The target is an EfeO-type cupredoxin-like domain-containing protein from Lactobacillales, possibly a single domain of it. Its site spans strands and neighbouring loops, mixing acidic side chains with exposed methionines. The binder is a 118-residue nanobody, numbered sequentially along its chain. All structures and binding outcomes here are computed, not measured.

Target sequence: MNENKQTVNVTVAGGYQPSVIKLKQGVPAEINFKRINDQGCLDVVHSNELGFSEELPVNVTKTVQVPTDQAGEFGFSCGMDMFKGKVEVI

Starting nanobody, the first incumbent: QVQLQESGGGLVQPGGSLRLSCIASGRTSDTIHMGWFRQVPGKERTFVSGIRWSDGSPYYVNSVKGRFTISRDRAKNTVYLQMNSLKPEDTAVYYCAALGRYSVEPYWGQGTQVTVSS

Backbone model:
């Protein structure tokens, strides 16, 4: 039971939905990515700032852990940075 | 681990064409995407076009759709960018990029200058 965990579901189809994710500082967080079509470089999601890189097979949920110890704005993107998203830690 | 060598840049008049090439060498077996970025002085590097290595599926930024065509030769580890109907706004240094399966960032070439001017 993870009552203090922040979980955000992101649909990956022609971009990220939602593309802006707001998280509370100091509360553990995760993002569930689910890619539902086969477009461009959306078969990979990565973030140098947040420290993850994941392949996203179609219709498979992939979960990344998101650090929340620092407030700020942190980007993520598809493999060739065509589509972008953002995490805001407040 | 991956070395990228661009060629084909140059000076061309508006409405003209150029064909860029990029050959990859080194540890290329993990490559999943290749493509092109461009950079204008004082601005960050921006995506132009990419191709998924496994099936050759191309994708483009909207401003170049219908004018630029990306293609690949798997046997030569080479990606091409055919640039038609060039505009002064296309003036930039063009960088080849290769994304490995386990990489957080692409590998980059040294860049080739494209100048579109009367």
């Amino acid at each position: 039971m993870n009552e203090n965990k922040q979980t955000v579901n992101v649909t990956v189809a022609g971009g990220y939905q939602p593309s802006v994710i707001k998280l509370k500082q100091g509360v553990p967080a995760e993002i569930n990515f689910k890619r539902i079509n086969d477009q461009g470089c959306l078969d990979v999601v990565h973030s140098n700032e947040l420290g993850f890189s994941e392949e996203l097979p179609v219709n498979v949920t992939k979960t990344v852990q998101v650090p929340t110890d620092q407030a700020g704005e942190f980007g993520f993107s598809c493999g060739m940075d065509m589509f972008k998203g953002k995490v805001e830690v407040i | 681990q991956v070395q990228l060598q661009e060629s084909g840049g140059g000076l061309v008049q508006p409405g003209g064409s150029l064909r860029l090439s990029c050959i990859a060498s080194g540890r290329t077996s993990d490559t999943i995407h290749m493509g092109w970025f461009r950079q204008v002085p004082g601005k960050e590097r921006t995506f132009v076009s990419g191709i998924r290595w496994s099936d050759g599926s191309p994708y483009y930024v909207n401003s170049v759709k219908g004018r630029f065509t990306i293609s690949r030769d798997r046997a030569k580890n080479t990606v091409y960018l055919q640039m038609n109907s060039l505009k002064p706004e296309d003036t930039a240094v063009y960088y080849c990029a290769a994304l490995g399966r386990y990489s957080v960032e692409p590998y980059w070439g040294q860049g080739t200058q494209v100048t579109v001017s009367s």

## Variant 1

R52D/R101H/V104H scores far below the incumbent and yields no reliable binding model. In the incumbent, CDR2 Arg52 forms salt bridges with target Asp38 and Asp43 and hydrogen-bonds to the target Gly40 backbone. In CDR3, Arg101 pairs with target Glu55, while Val104 contacts target His46 and Asn48. An aspartate facing two carboxylates probably meets repulsion, though all three replacements may contribute.

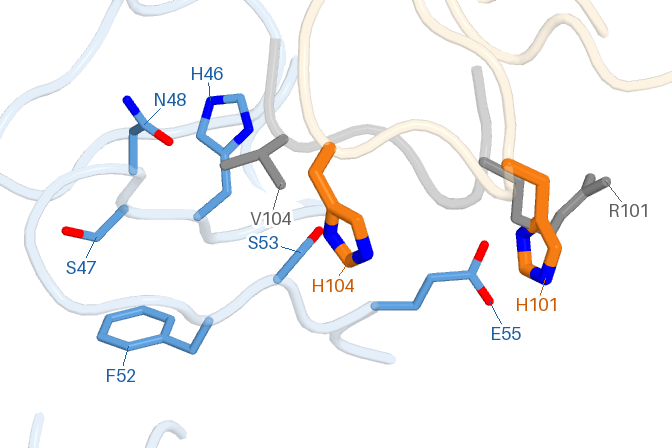
V104H/R101H laid onto the incumbent's pose near target His46, Asn48 and Glu55, with old side chains gray, new ones orange and target residues blue. Dashes in these pictures mark polar contacts in a single prediction; the discussion ignores those that don't recur across predictions.

## Variant 2

R52T/R101G also falls far below the incumbent, with no dependable pose. Neither threonine nor glycine can supply the salt bridges of the two binder arginines. Removing positive charge may therefore be costly even without adding negative charge.

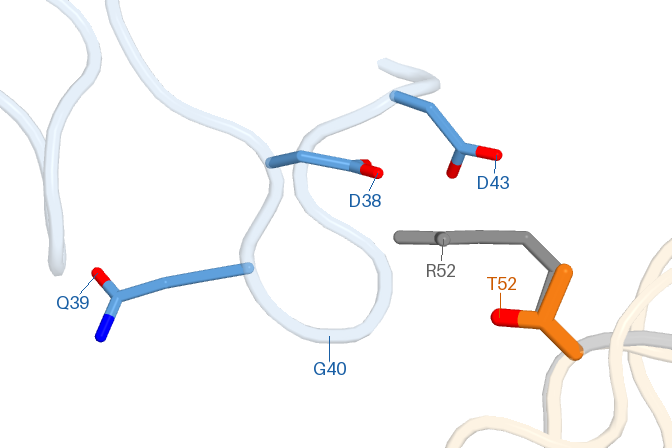
R52T laid onto the incumbent's pose beside target Asp38, Gly40 and Asp43.

## Variant 3

R52Q/V104D/P106Y scores far below the incumbent and cannot be placed with confidence. Glutamine can donate hydrogen bonds but lacks the charge of binder Arg52. In CDR3, an acid displaces the valine beside target Asn48, and a bulky ring displaces a proline that only grazed target Gly79. These effects cannot be separated.

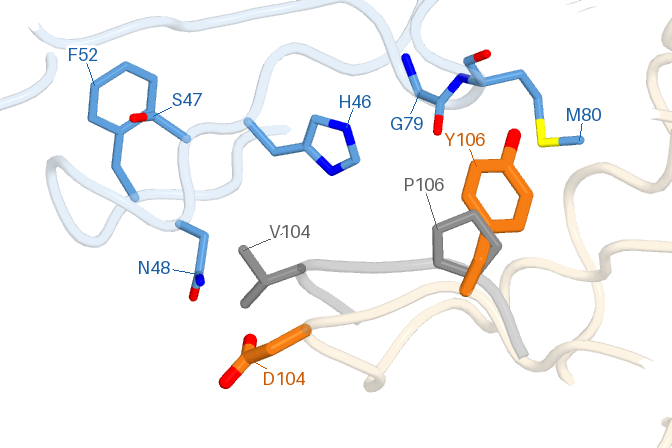
V104D/P106Y laid onto the incumbent's pose near target His46, Asn48, Gly79 and Met80.

## Variant 4

With H33Y/S103W, the design scores far below the incumbent and its placement is uncertain. CDR1 His33 rests against target Cys41 and Met80 while hydrogen-bonding to target Asp43, a fit that the longer tyrosine may spoil. CDR3 Ser103 only brushes target His46 and Ser53, but tryptophan could crowd them.

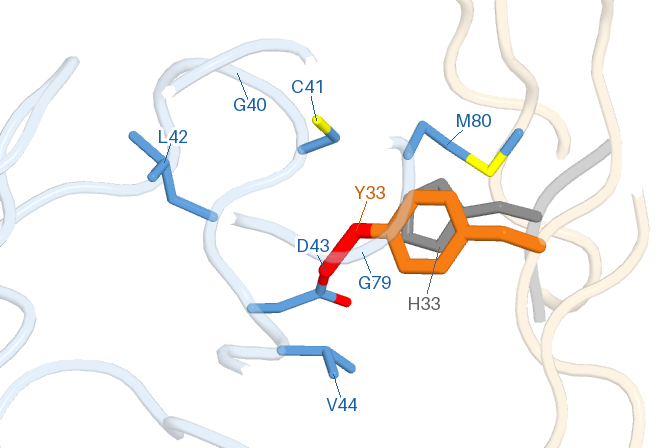
H33Y with target Cys41, Asp43 and Met80.

## Variant 5

G35M/R101N lands far below the incumbent, again without a trustworthy pose. CDR1 Gly35 lies at the edge of contact with target Met80, so a long side chain may take space that the target needs. Binder Asn101 also lacks the charge to pair with target Glu55.

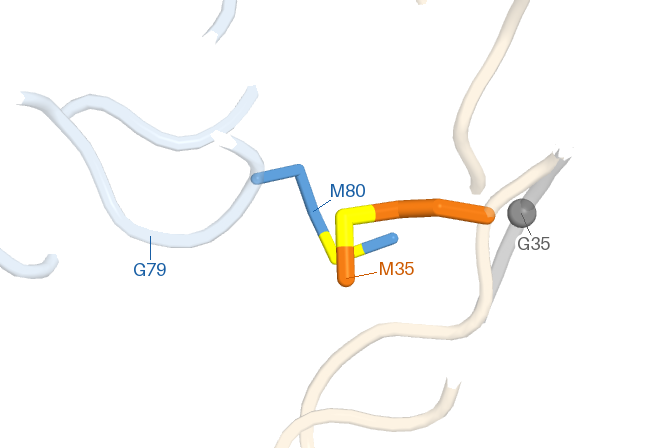
G35M laid onto the incumbent's pose next to target Gly79 and Met80.

## Variant 6

V104T/P106L scores far above the incumbent and succeeds it. Binder Thr104 retains the valine's backbone hydrogen bond to target His46 and its packing against target Asn48. It adds backbone-to-backbone and further hydrogen bonding with that asparagine, plus contact with target Phe52. Binder Leu106 reaches target Met80, where the proline only skimmed target Gly79.

Threonine offers a hydroxyl on a valine-like shape, and leucine suits the nonpolar methionine. Together they appear to seat CDR3 more closely, although binder Tyr59 loses contact with target Met82.

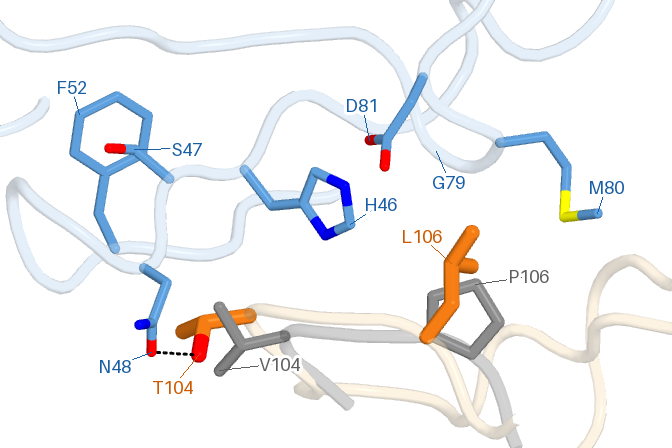
V104T/P106L with target His46, Asn48, Phe52 and Met80.

## Variant 7

L99I/S103A scores level with the incumbent and is not kept. In CDR3, Ile99 holds on to target Gly79 but trades target Val44 for His46. Binder Ala103 keeps a backbone hydrogen bond to target Ser53 and loses the one that the incumbent's serine makes to target His46. Binder Ile32 gains target Val44 and Glu55, and Thr104 gains target Gly51, so the changes may offset each other.

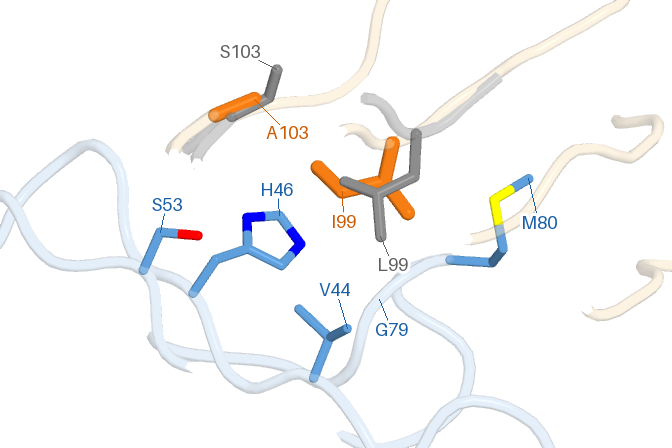
L99I/S103A with target Val44, His46, Ser53 and Gly79.

## Variant 8

R52Y/L99W scores far below the incumbent, leaving no credible model of the complex. Tyrosine removes the like-charge encounter between binder Arg52 and target Arg35, but also forfeits the salt bridges to target Asp38 and Asp43. Tryptophan may be too large for the leucine's place against target Val44 and Gly79.

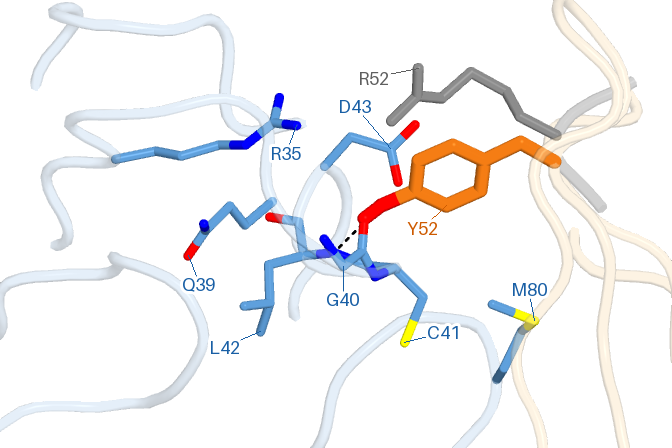
R52Y with target Arg35, Gly40 and Asp43.

## Variant 9

R52Q/Y59I comes in far below the incumbent, with its pose unresolved. Besides losing the charge at binder position 52, it shortens CDR2 Tyr59, whose flat ring covers target Gly40, Cys41 and Met80. Every variant lacking Arg52 has fared this way, which suggests that the arginine matters, though it is never replaced alone.

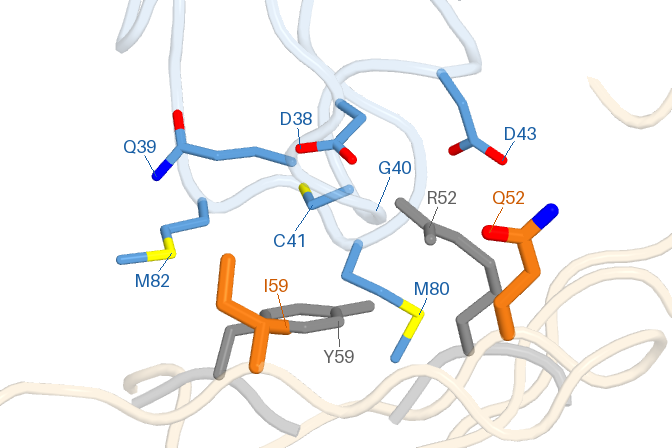
Y59I/R52Q with target Asp38, Gly40, Cys41, Asp43 and Met80.

## Variant 10

G100A/Y102G scores above the incumbent and is carried forward. Binder position 100 has no stable target contact with either residue, and position 102 only grazes target Ser53 before and after. The contacts do not explain the gain. Moving the glycine along CDR3 might ease the loop's bound conformation.

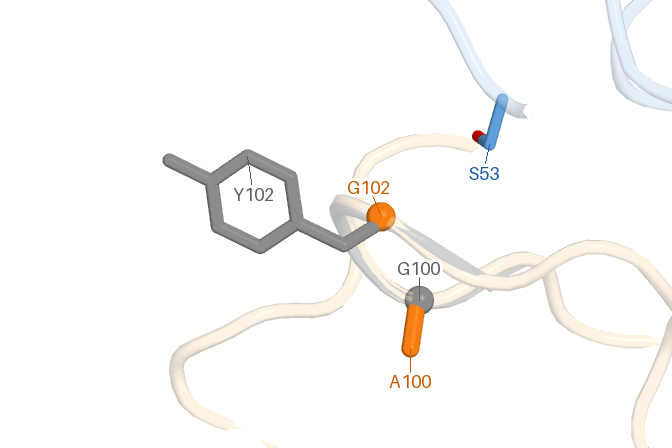
Y102G/G100A near target Ser53.

## Variant 11

I32L/A98V/L99I scores above the incumbent and takes its place. CDR1 Leu32 lies against target Val44 and Glu55, whereas isoleucine scarcely reached the valine. Binder Ile99 gives up target Val44, keeps Gly79 and gains His46 and Met80. CDR3 Val98, like the alanine before it, makes no lasting target contact.

Nearby, binder Thr104 exchanges target Ser47 for Gly51 and makes a backbone hydrogen bond to target His46 as binder Ser103 loses one. Leu32 and Ile99 seem to cover the surface better together, but L99I brought no gain when paired with S103A, and no single replacement can be credited.

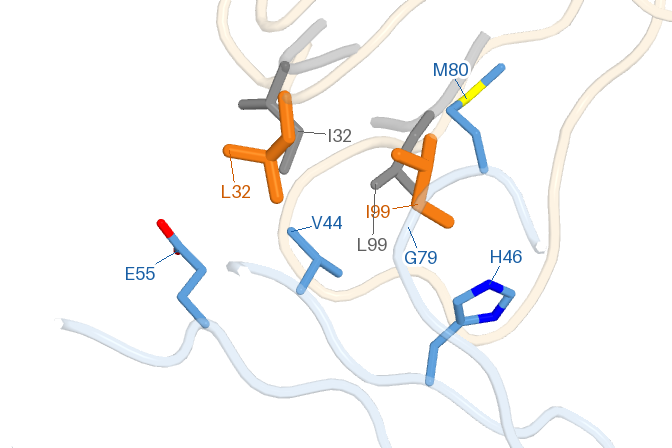
L99I/I32L with target Val44, His46, Glu55, Gly79 and Met80.

## Variant 12

I99L/L106K drops far below the incumbent. Binder Lys106 still contacts target Met80 and adds a salt bridge to target Asp81, while binder Glu105 gains a hydrogen bond to target Asn48. However, binder Leu99 abandons target His46 and Met80 for Val44, which binder Leu32 loses. Binder Thr104 also loses target Gly51 and its backbone-to-backbone bond with Asn48. The new polar contacts apparently cannot compensate for the disturbed fit.

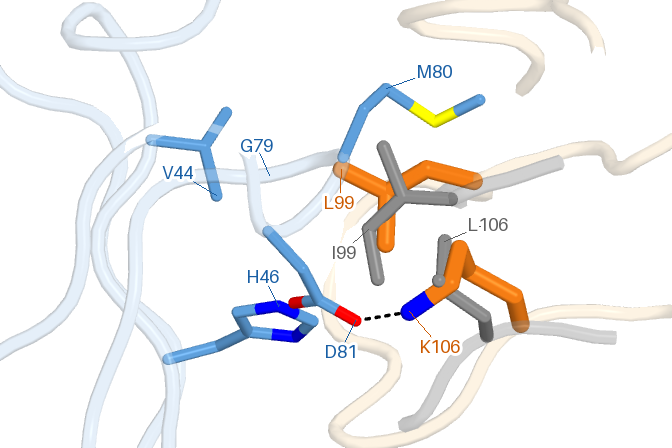
I99L/L106K with target Val44, His46, Met80 and Asp81.

## Variant 13

G35A/G102L scores far below the incumbent. Binder Ala35 makes fuller contact with target Met80, and Leu102 remains marginal to target Ser53, yet binder Arg52 loses its hydrogen bond to target Gly40. The added methyl may nudge the target out of position, or CDR3 may miss its glycine.

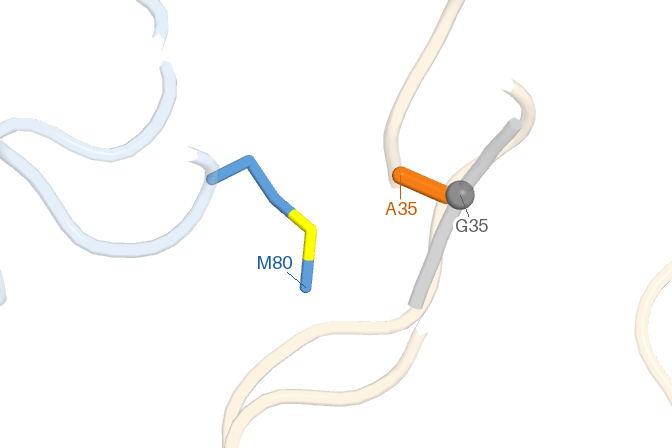
G35A beside target Met80.

## Variant 14

For H33G/S103T, the outcome is far below the incumbent. Binder Gly33 loses the histidine's hydrogen bond to target Asp43 and its contact with Cys41, and only just reaches target Met80. Binder Arg52 settles against target Asp43, while binder Asp55 approaches the like-charged target Asp38. Since Thr103 preserves the backbone bond to target Ser53, the missing histidine is the likelier cause.

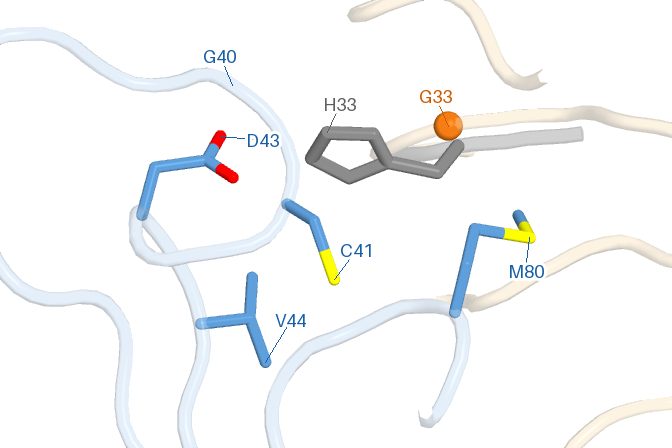
H33G with target Cys41, Asp43 and Met80.

## Variant 15

Y59V/A97I scores far below the incumbent. Binder Val59 keeps target Gly40 and gains Met82, but loses Cys41 and Met80. CDR3 Ile97 lacks even the alanine's slight contact with target Met80. Although binder Glu105 gains a backbone bond to target His46, Arg52 loses its bond to target Gly40 and Ile99 leaves target Met80. Poorer enclosure of that methionine plausibly contributes.

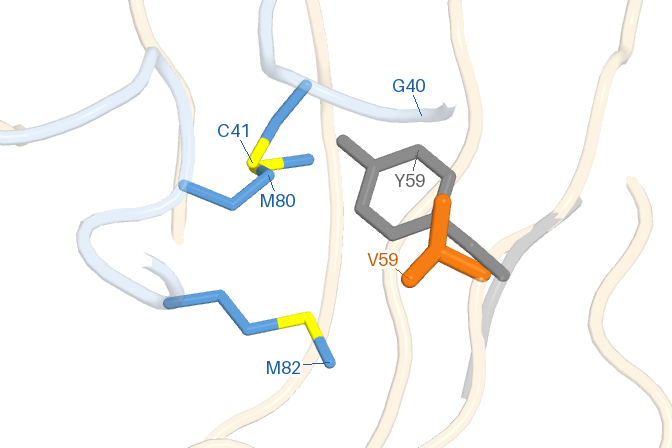
Y59V with target Gly40, Cys41, Met80 and Met82.

## Variant 16

R101K/T104V scores about even with the incumbent, which stays. Binder Lys101 hardly reaches target Glu55, so the salt bridge disappears. Binder Val104 loses the threonine's side-chain hydrogen bond to target Asn48 but retains both backbone bonds and the packing against target Asn48, Gly51 and Phe52. Neither the salt bridge nor the hydroxyl appears essential in this background.

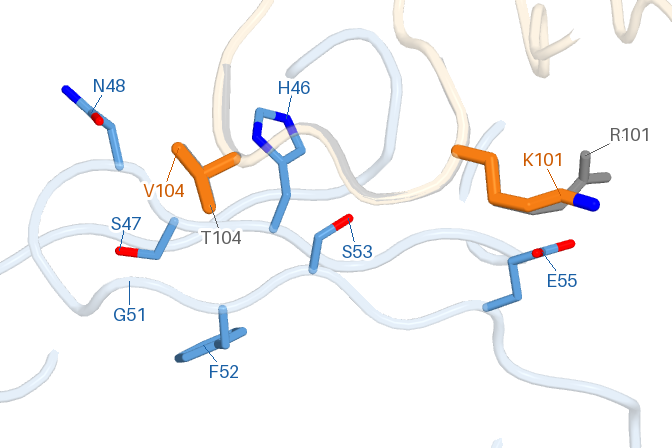
T104V/R101K with target His46, Asn48, Phe52 and Glu55.

## The resulting design

The best design is variant 11, which carries I32L/A98V/L99I/G100A/Y102G/V104T/P106L. It scores far above the starting nanobody, and its interface is predicted with confidence.

Final sequence: QVQLQESGGGLVQPGGSLRLSCIASGRTSDTLHMGWFRQVPGKERTFVSGIRWSDGSPYYVNSVKGRFTISRDRAKNTVYLQMNSLKPEDTAVYYCAVIARGSTELYWGQGTQVTVSS

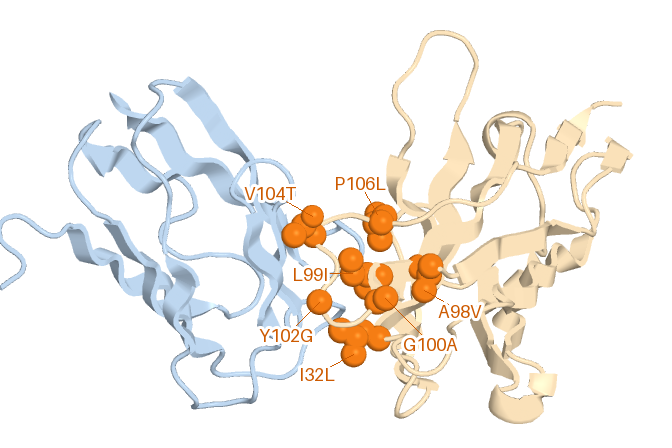
The final complex, with the target pale blue, the binder pale orange and side chains that differ from the start as orange spheres.

## What the predictions favor

The predictions favor enclosing target Met80 with binder His33, Tyr59, Ile99, Leu106 and the framework residues Phe37 and Phe47, while keeping glycine at binder position 35. Target Asp38 and Asp43 are best met by binder Arg52, with His33 also bonding to Asp43. Binder Leu32 complements Ile99 by covering target Val44.

Along target His46 to Ser53, the predictions favor CDR3 backbone hydrogen bonds, with a small residue at binder position 103 and threonine or valine at 104. Ala100 with Gly102 helps without adding direct contacts. Position 101 accepts arginine or lysine near target Glu55.

The changes to avoid are removing Arg52 or His33, shortening Tyr59, putting bulk at binder positions 35, 99 or 103, and trading close packing for a new salt bridge. Because every variant combines replacements, these preferences for individual positions remain inferences.